Researcher: The target is a heavy-metal-associated domain-containing protein from Bacteroidales: MKTVNLKVKNMKCMGCVNSIQNSLTGMNGINDVKIDLTNQTVTLTYESDNALEDVFSKLKDIGYPAEKL

The starting nanobody, numbered sequentially along its chain, is: QVQLQESGGGLVQAGESLRLSCAASGGTSGIYEMGWFRQAPGKEREFVASITSDGSTTYAMDFVKGRFTISRDNSKNTLYLQMNSLKPEDTAVYYCAALVRIRDGSSSYTTLYWGQGTQVTVSS

Computed backbone of the complex, before any changes:
């Protein structure tokens, strides 16, 4: 398993946090999702490069595009 | 840790008003945002409105525009939601939520704490 830190610049309030958490929790091959609203970061563990690409796609689809740190 | 207790829910007629209250207790020093979500039968829990701990910024969804007002009383650690001009589609369980920063060594993360919910029913 690998760990990644993502920046989500448009994450601003608890509504954003809830949407991101709910969307990523339970995705295949994604574990240990942690959000830091103050730093606008999402930290997670992933099992494969395909699982990580699915995260980027999902975040873009729900309006929270991310950049790898 | 943080405990949230909602009150003020009930049965009202369309066009009437309700005021929800949420009392926060326990480890409240890490709270930097409080707010309300709601969950109607058969639907996902949805964000309604929130306010920062210093009261400087509020966020609210368009579907409650002009009808709901969020506020807080810092001296009592109490959050309010004034709901006016209620409609049957506002029928839901309303949950108080607190956004807390948790420090874990050299890192930190954000978590939501939830109340038990209070039922609001608006009949036509």
């Amino acid at each position: 398993m690998k760990t990644v830190n993502l920046k989500v610049k448009n994450m601003k309030c608890m509504g954003c946090v809830n949407s991101i958490q709910n969307s990523l929790t339970g995705m295949n091959g994604i574990n240990d999702v942690k959000i830091d609203l103050t730093n606008q970061t999402v930290t997670l563990t992933y099992e494969s490069d395909n699982a990580l690409e699915d995260v980027f796609s999902k975040l873009k689809d729900i309006g929270y595009p991310a950049e790898k740190l | 840790q943080v405990q949230l207790q909602e009150s003020g829910g009930g049965l009202v007629q369309a066009g009437e008003s309700l005021r929800l209250s949420c009392a926060a207790s326990g480890g409240t020093s890490g709270i930097y945002e409080m707010g309300w979500f709601r969950q109607a039968p058969g639907k996902e829990r949805e964000f309604v409105a929130s306010i920062t701990s210093d009261g400087s910024t509020t966020y609210a969804m368009d579907f409650v525009k002009g009808r709901f007002t969020i506020s807080r009383d810092n001296s009592k650690n109490t959050l309010y939601l004034q709901m006016n001009s209620l409609k049957p589609e506002d029928t839901a369980v309303y949950y108080c939520a607190a956004l807390v920063r948790i420090r874990d060594g050299s890192s930190s993360y954000t978590t939501l704490y939830w109340g038990q919910g209070t039922q609001v029913t608006v009949s036509s």

Modeller: All structures and binding effects here are computed, and none is an experimental finding.

Researcher: Suppose p.Tyr32Ile/p.Ala97Leu goes into the binder. What happens to binding?

Modeller: Probably little, so the starting design remains the current lead. In CDR1, Ile32 rests against target Leu37 as tyrosine does, and in CDR3, Leu97 keeps alanine's contact with target Met14. Binder Thr110 gains contact with target Asp36 but loses a hydrogen bond to Leu37, while binder Trp114 leaves target Asn18.

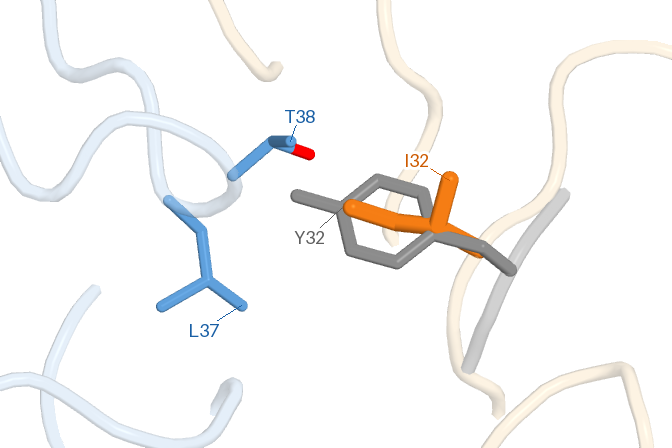
Binder p.Tyr32Ile near target Leu37 and Thr38, with the old side chain gray, the new one orange and target residues blue. These views use one predicted model apiece and draw its polar contacts as dashes; the text counts only contacts that most of the models share.

Researcher: Does p.Thr110Asn make it a weaker binder?

Modeller: No, a stronger one by prediction, and this mutant becomes the current lead. This CDR3 position keeps its backbone pairing with target Ile35 and its hydrogen bond to the Leu37 backbone. It gives up a second bond to Ile35 and its packing on Leu37, and binder Arg101 leaves target Thr38. Those losses don't explain the gain.

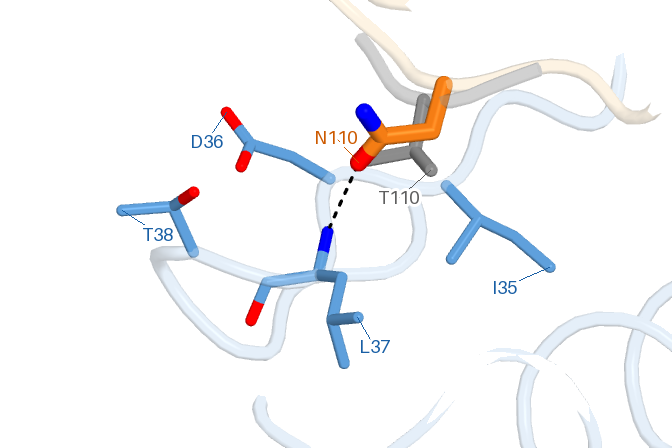
Binder p.Thr110Asn beside target Ile35, Asp36, Leu37 and Thr38.

Researcher: Which way does affinity move with p.Glu33Tyr/p.Ser50Val?

Modeller: Sharply downward in the prediction, with no reliable binding pose. In the current lead, CDR1's Glu33 lies against target Cys13 and Met14 and hydrogen-bonds to the Met14 backbone, while CDR2's Ser50 touches Met14. Larger, less polar replacements may disrupt that fit, though either could be responsible.

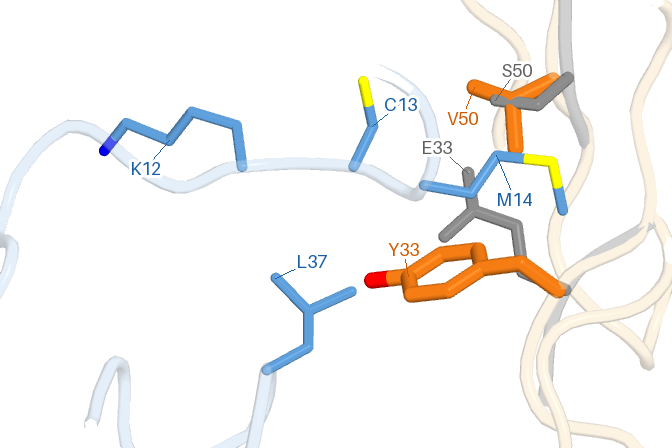
Binder p.Glu33Tyr/p.Ser50Val laid onto the earlier design's pose, near target Lys12, Cys13, Met14 and Leu37.

Researcher: Should p.Gly35Phe/p.Ser50Val go into affinity maturation?

Modeller: No, it is predicted to undermine binding badly, and the placement is again uncertain. Binder Gly35, in CDR1, only grazes target Met14. A ring there, alongside a branched residue at 50, plausibly fills space the methionine needs.

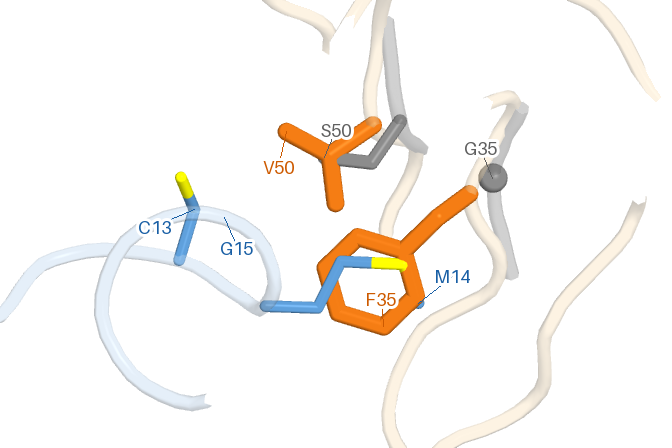
Binder p.Gly35Phe/p.Ser50Val laid onto the earlier design's pose, near target Cys13, Met14 and Gly15.

Researcher: What would p.Leu99Val do on its own?

Modeller: It would probably weaken binding greatly. Leu99 in CDR3 spans target Met14, Val17 and Leu37, whereas valine reaches only Met14. Both are hydrophobic, so this patch seems to need leucine's length as well.

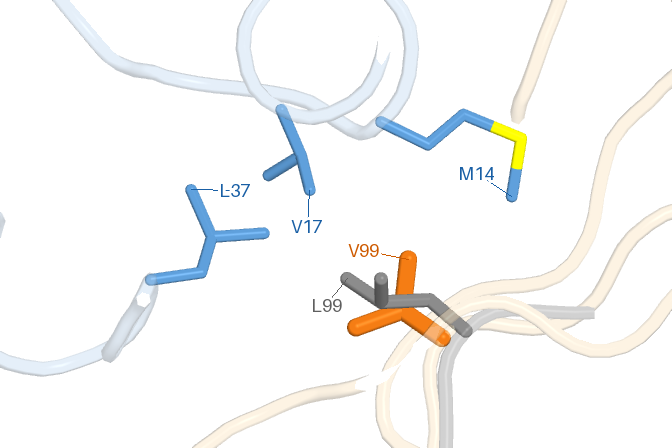
Binder p.Leu99Val beside target Met14, Val17 and Leu37.

Researcher: Does p.Ser50Thr/p.Leu99Thr weaken the binder?

Modeller: Yes, predicted binding is far weaker, and no dependable pose emerges. Threonine at 99 is as short as valine and more polar, a poor match for the target's hydrophobic patch. Thr50 adds a methyl group near target Met14, but its share of the loss is unknown.

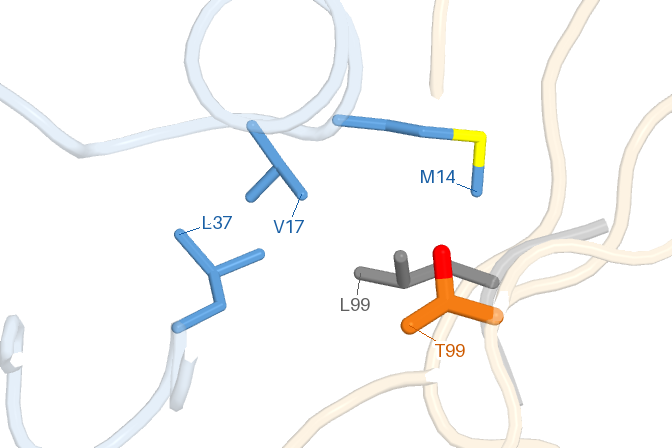
Binder p.Leu99Thr near target Met14, Val17 and Leu37.

Researcher: Where does affinity go with p.Tyr59Phe/p.Ala97Gly?

Modeller: It is predicted to stay put, and the current lead stands. In CDR2, Phe59 lacks tyrosine's hydrogen bond to the target Lys12 backbone but still lies against Lys12 and Cys13, suggesting the ring matters more than the hydroxyl. Position 97 just brushes target Met14 either way, and framework Phe47 loses contact with that methionine.

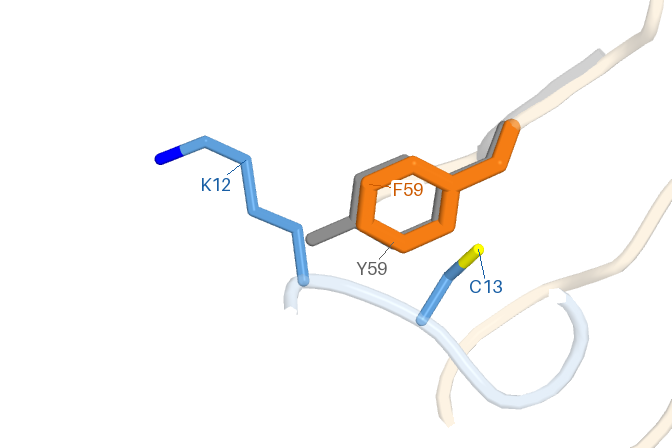
Binder p.Tyr59Phe beside target Lys12 and Cys13.

Researcher: Is p.Gly35Ile/p.Tyr59Glu worth taking forward?

Modeller: No, modelled binding falls steeply, and the complex cannot be placed with confidence. Glutamate removes the ring covering target Lys12 and Cys13, while isoleucine adds bulk near target Met14. Either could account for the drop.

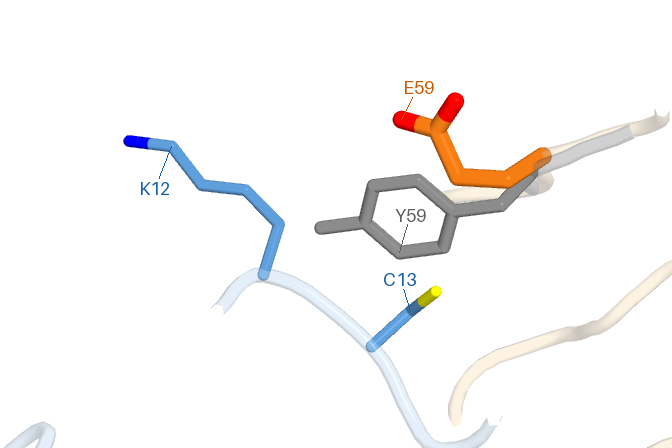
Binder p.Tyr59Glu laid onto the earlier design's pose, near target Lys12 and Cys13.

Researcher: Suppose we introduce p.Thr111Arg/p.Leu112Phe. What follows?

Modeller: Binding would likely improve, making this mutant the current lead. In CDR3, Phe112 keeps leucine's contacts with target Met14 and Asn18 and adds Val17, although framework Trp114 leaves Asn18. Position 111 has no lasting target contact before or after. Broader coverage of the target helix is a plausible explanation, but neither substitution is tested alone.

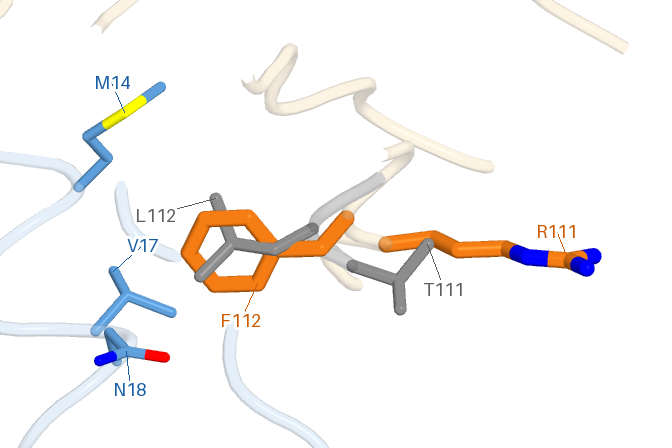
Binder p.Thr111Arg/p.Leu112Phe near target Met14, Val17 and Asn18.

Researcher: Is the binder weaker with p.Leu99Gln/p.Tyr109Met?

Modeller: Yes, much weaker in the model. Gln99 retains target Met14 but loses Val17 and Leu37, as valine does. CDR3's Met109 still lies on target Lys34, so the polar amide at 99 is the likelier cause.

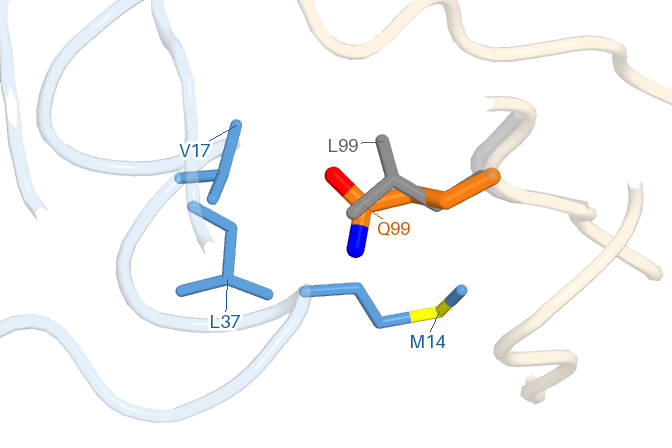
Binder p.Leu99Gln beside target Met14, Val17 and Leu37.

Researcher: In which direction does p.Glu33Tyr/p.Tyr59Trp shift affinity?

Modeller: A long way down, by prediction. Tyr33 touches target Met14 and Leu37 but loses Cys13 and glutamate's hydrogen bond to the Met14 backbone. Trp59 merely skims target Lys12, giving up its hydrogen bond and Cys13, and binder Phe47 leaves Met14. Together the larger side chains seem to loosen the hold on the target's cysteine loop.

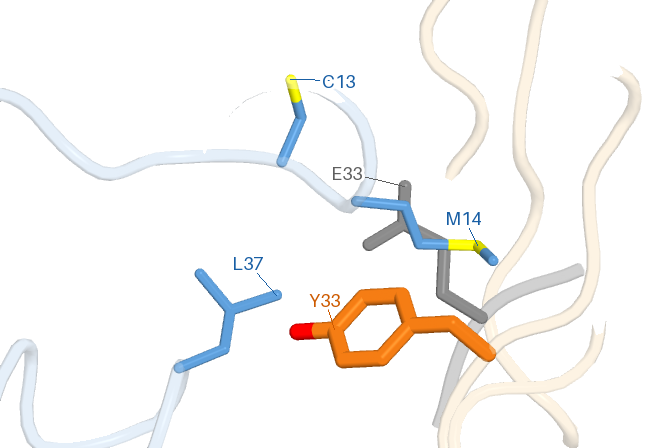
Binder p.Glu33Tyr near target Cys13, Met14 and Leu37.

Researcher: Should p.Tyr109Trp/p.Phe112Val enter the maturation round?

Modeller: No, it is expected to reduce binding. Trp109 maintains contact with target Lys34, but Val112 hardly reaches Met14 and Val17 and loses Asn18. Binder Trp114 regains Asn18, while binder Tyr32 and Phe47 lose Leu37 and Met14, respectively. Valine is probably too small to cover the helix.

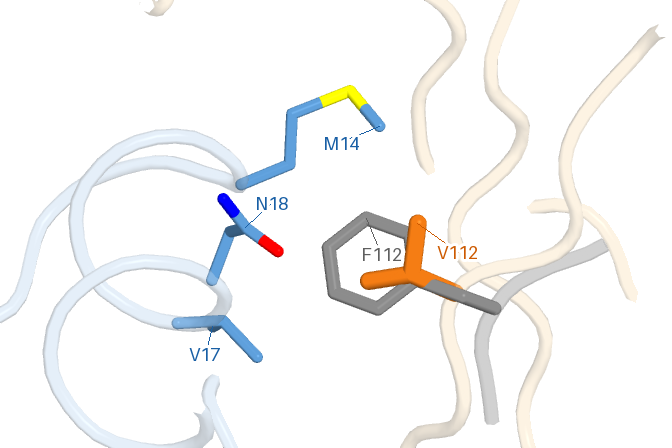
Binder p.Phe112Val beside target Met14, Val17 and Asn18.

Researcher: What would happen with p.Tyr32Gln?

Modeller: Binding would likely strengthen, and this mutant takes over as the current lead. Binder position 32 trades packing on target Leu37 for a hydrogen bond to Thr38. A flexible amide seems to suit that polar loop residue, offering a bond that neither tyrosine nor isoleucine makes in these models.

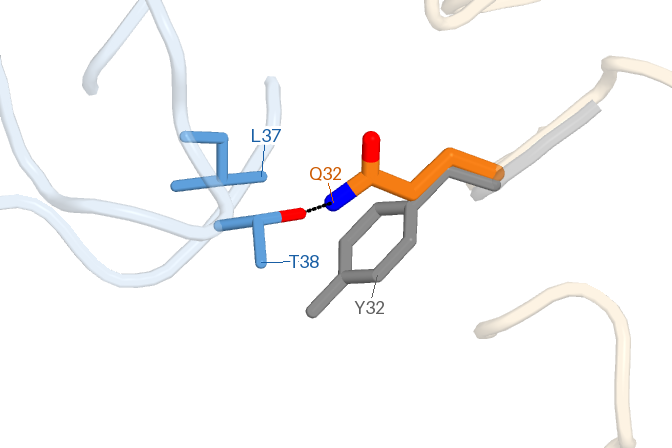
Binder p.Tyr32Gln beside target Leu37 and Thr38.

Researcher: Does p.Tyr109Arg weaken binding?

Modeller: No, predicted binding is essentially unchanged, so the current lead stays. Arginine lies along target Lys34 as tyrosine does. Even a like charge is tolerated, perhaps because both tips can point into solvent.

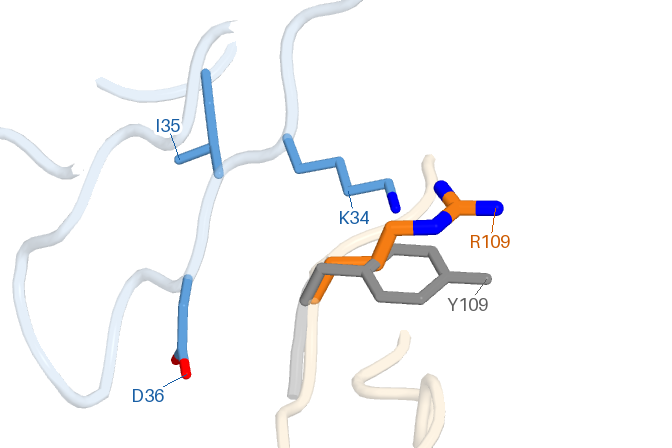
Binder p.Tyr109Arg near target Lys34, Ile35 and Asp36.

Researcher: Which way does p.Ala97Phe/p.Ala98Ile take affinity?

Modeller: Steeply downward in the model, leaving no trustworthy pose. At the base of CDR3, Ala97 contacts target Met14 and Ala98 grazes it. The earlier mutant with Leu97 holds up, so a rigid ring there, bulk at 98, or the two together may exceed the available room.

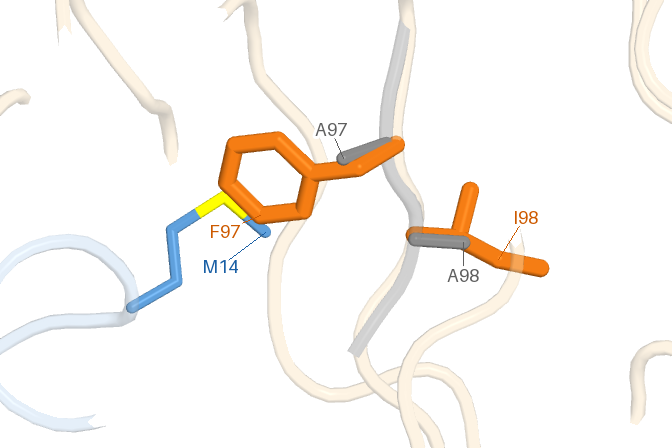
Binder p.Ala97Phe/p.Ala98Ile laid onto the earlier design's pose, near target Met14.

Researcher: Does p.Ser108Thr belong in affinity maturation?

Modeller: It is optional, since predicted binding is about the same, and the current lead keeps serine. Ser108 in CDR3 hydrogen-bonds to target Asp36, whereas threonine scarcely meets it. That bond appears to contribute little.

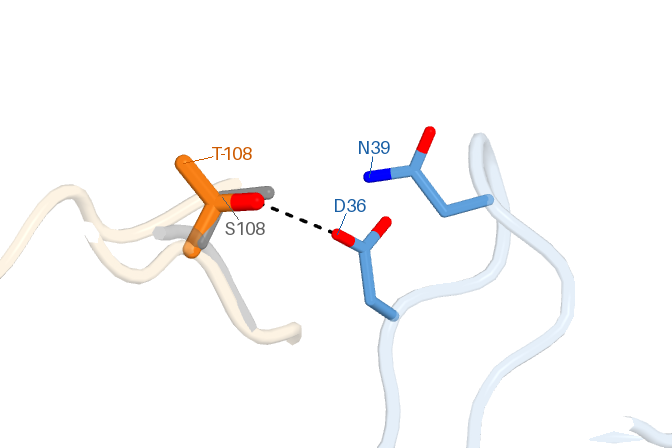
Binder p.Ser108Thr near target Asp36 and Asn39.

Researcher: Suppose p.Tyr109Ser is introduced. How does binding respond?

Modeller: Probably with little change, and tyrosine is retained. Even serine still touches target Lys34, which suggests that this contact needs neither a ring nor a long side chain.

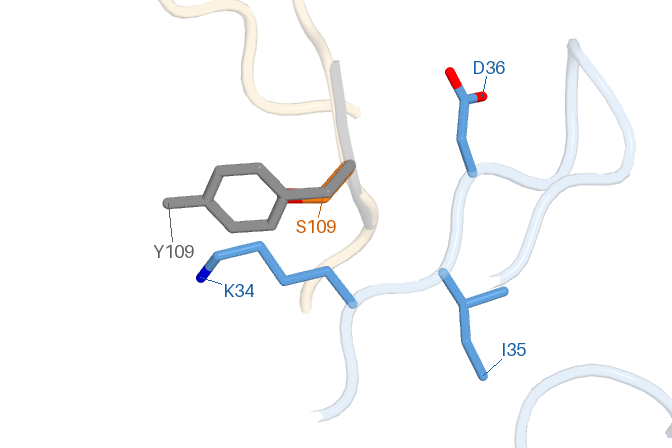
Binder p.Tyr109Ser near target Lys34, Ile35 and Asp36.

Researcher: Which design comes out best overall?

Modeller: The one carrying p.Tyr32Gln/p.Thr110Asn/p.Thr111Arg/p.Leu112Phe. It has a confidently modelled interface and is predicted to bind far better than the start: QVQLQESGGGLVQAGESLRLSCAASGGTSGIQEMGWFRQAPGKEREFVASITSDGSTTYAMDFVKGRFTISRDNSKNTLYLQMNSLKPEDTAVYYCAALVRIRDGSSSYNRFYWGQGTQVTVSS

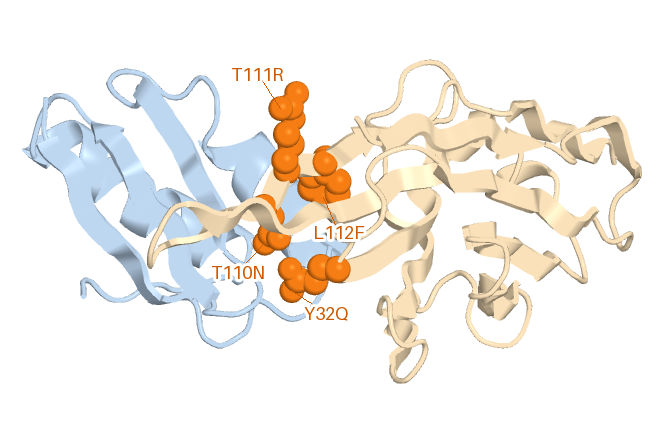
The whole final complex, with the target pale blue, the binder pale orange and side chains that differ from the start as orange spheres.

Researcher: What does this target want from a binder?

Modeller: The predictions favor enclosing target Met14 and covering the surface around it. That means binder Leu99 spanning Met14, Val17 and Leu37, a large hydrophobic residue such as Phe112 on the helix, and framework Phe37 and Phe47 alongside. By target Cys13, they favor keeping binder Glu33 for its bond to the Met14 backbone, and tyrosine or phenylalanine at 59. They also favor amides at binder 32 and 110, with Gln32 bonding to target Thr38 and Asn110 to the Ile35 and Leu37 backbone. Binder 109 is permissive, and 108 accepts serine or threonine.

The predictions argue against shorter or polar residues at binder 99. They also discourage valine at 112, tyrosine at 33, tryptophan or glutamate at 59, phenylalanine at 97, and added bulk at 35, 50 or 98, although those warnings all rest on paired substitutions.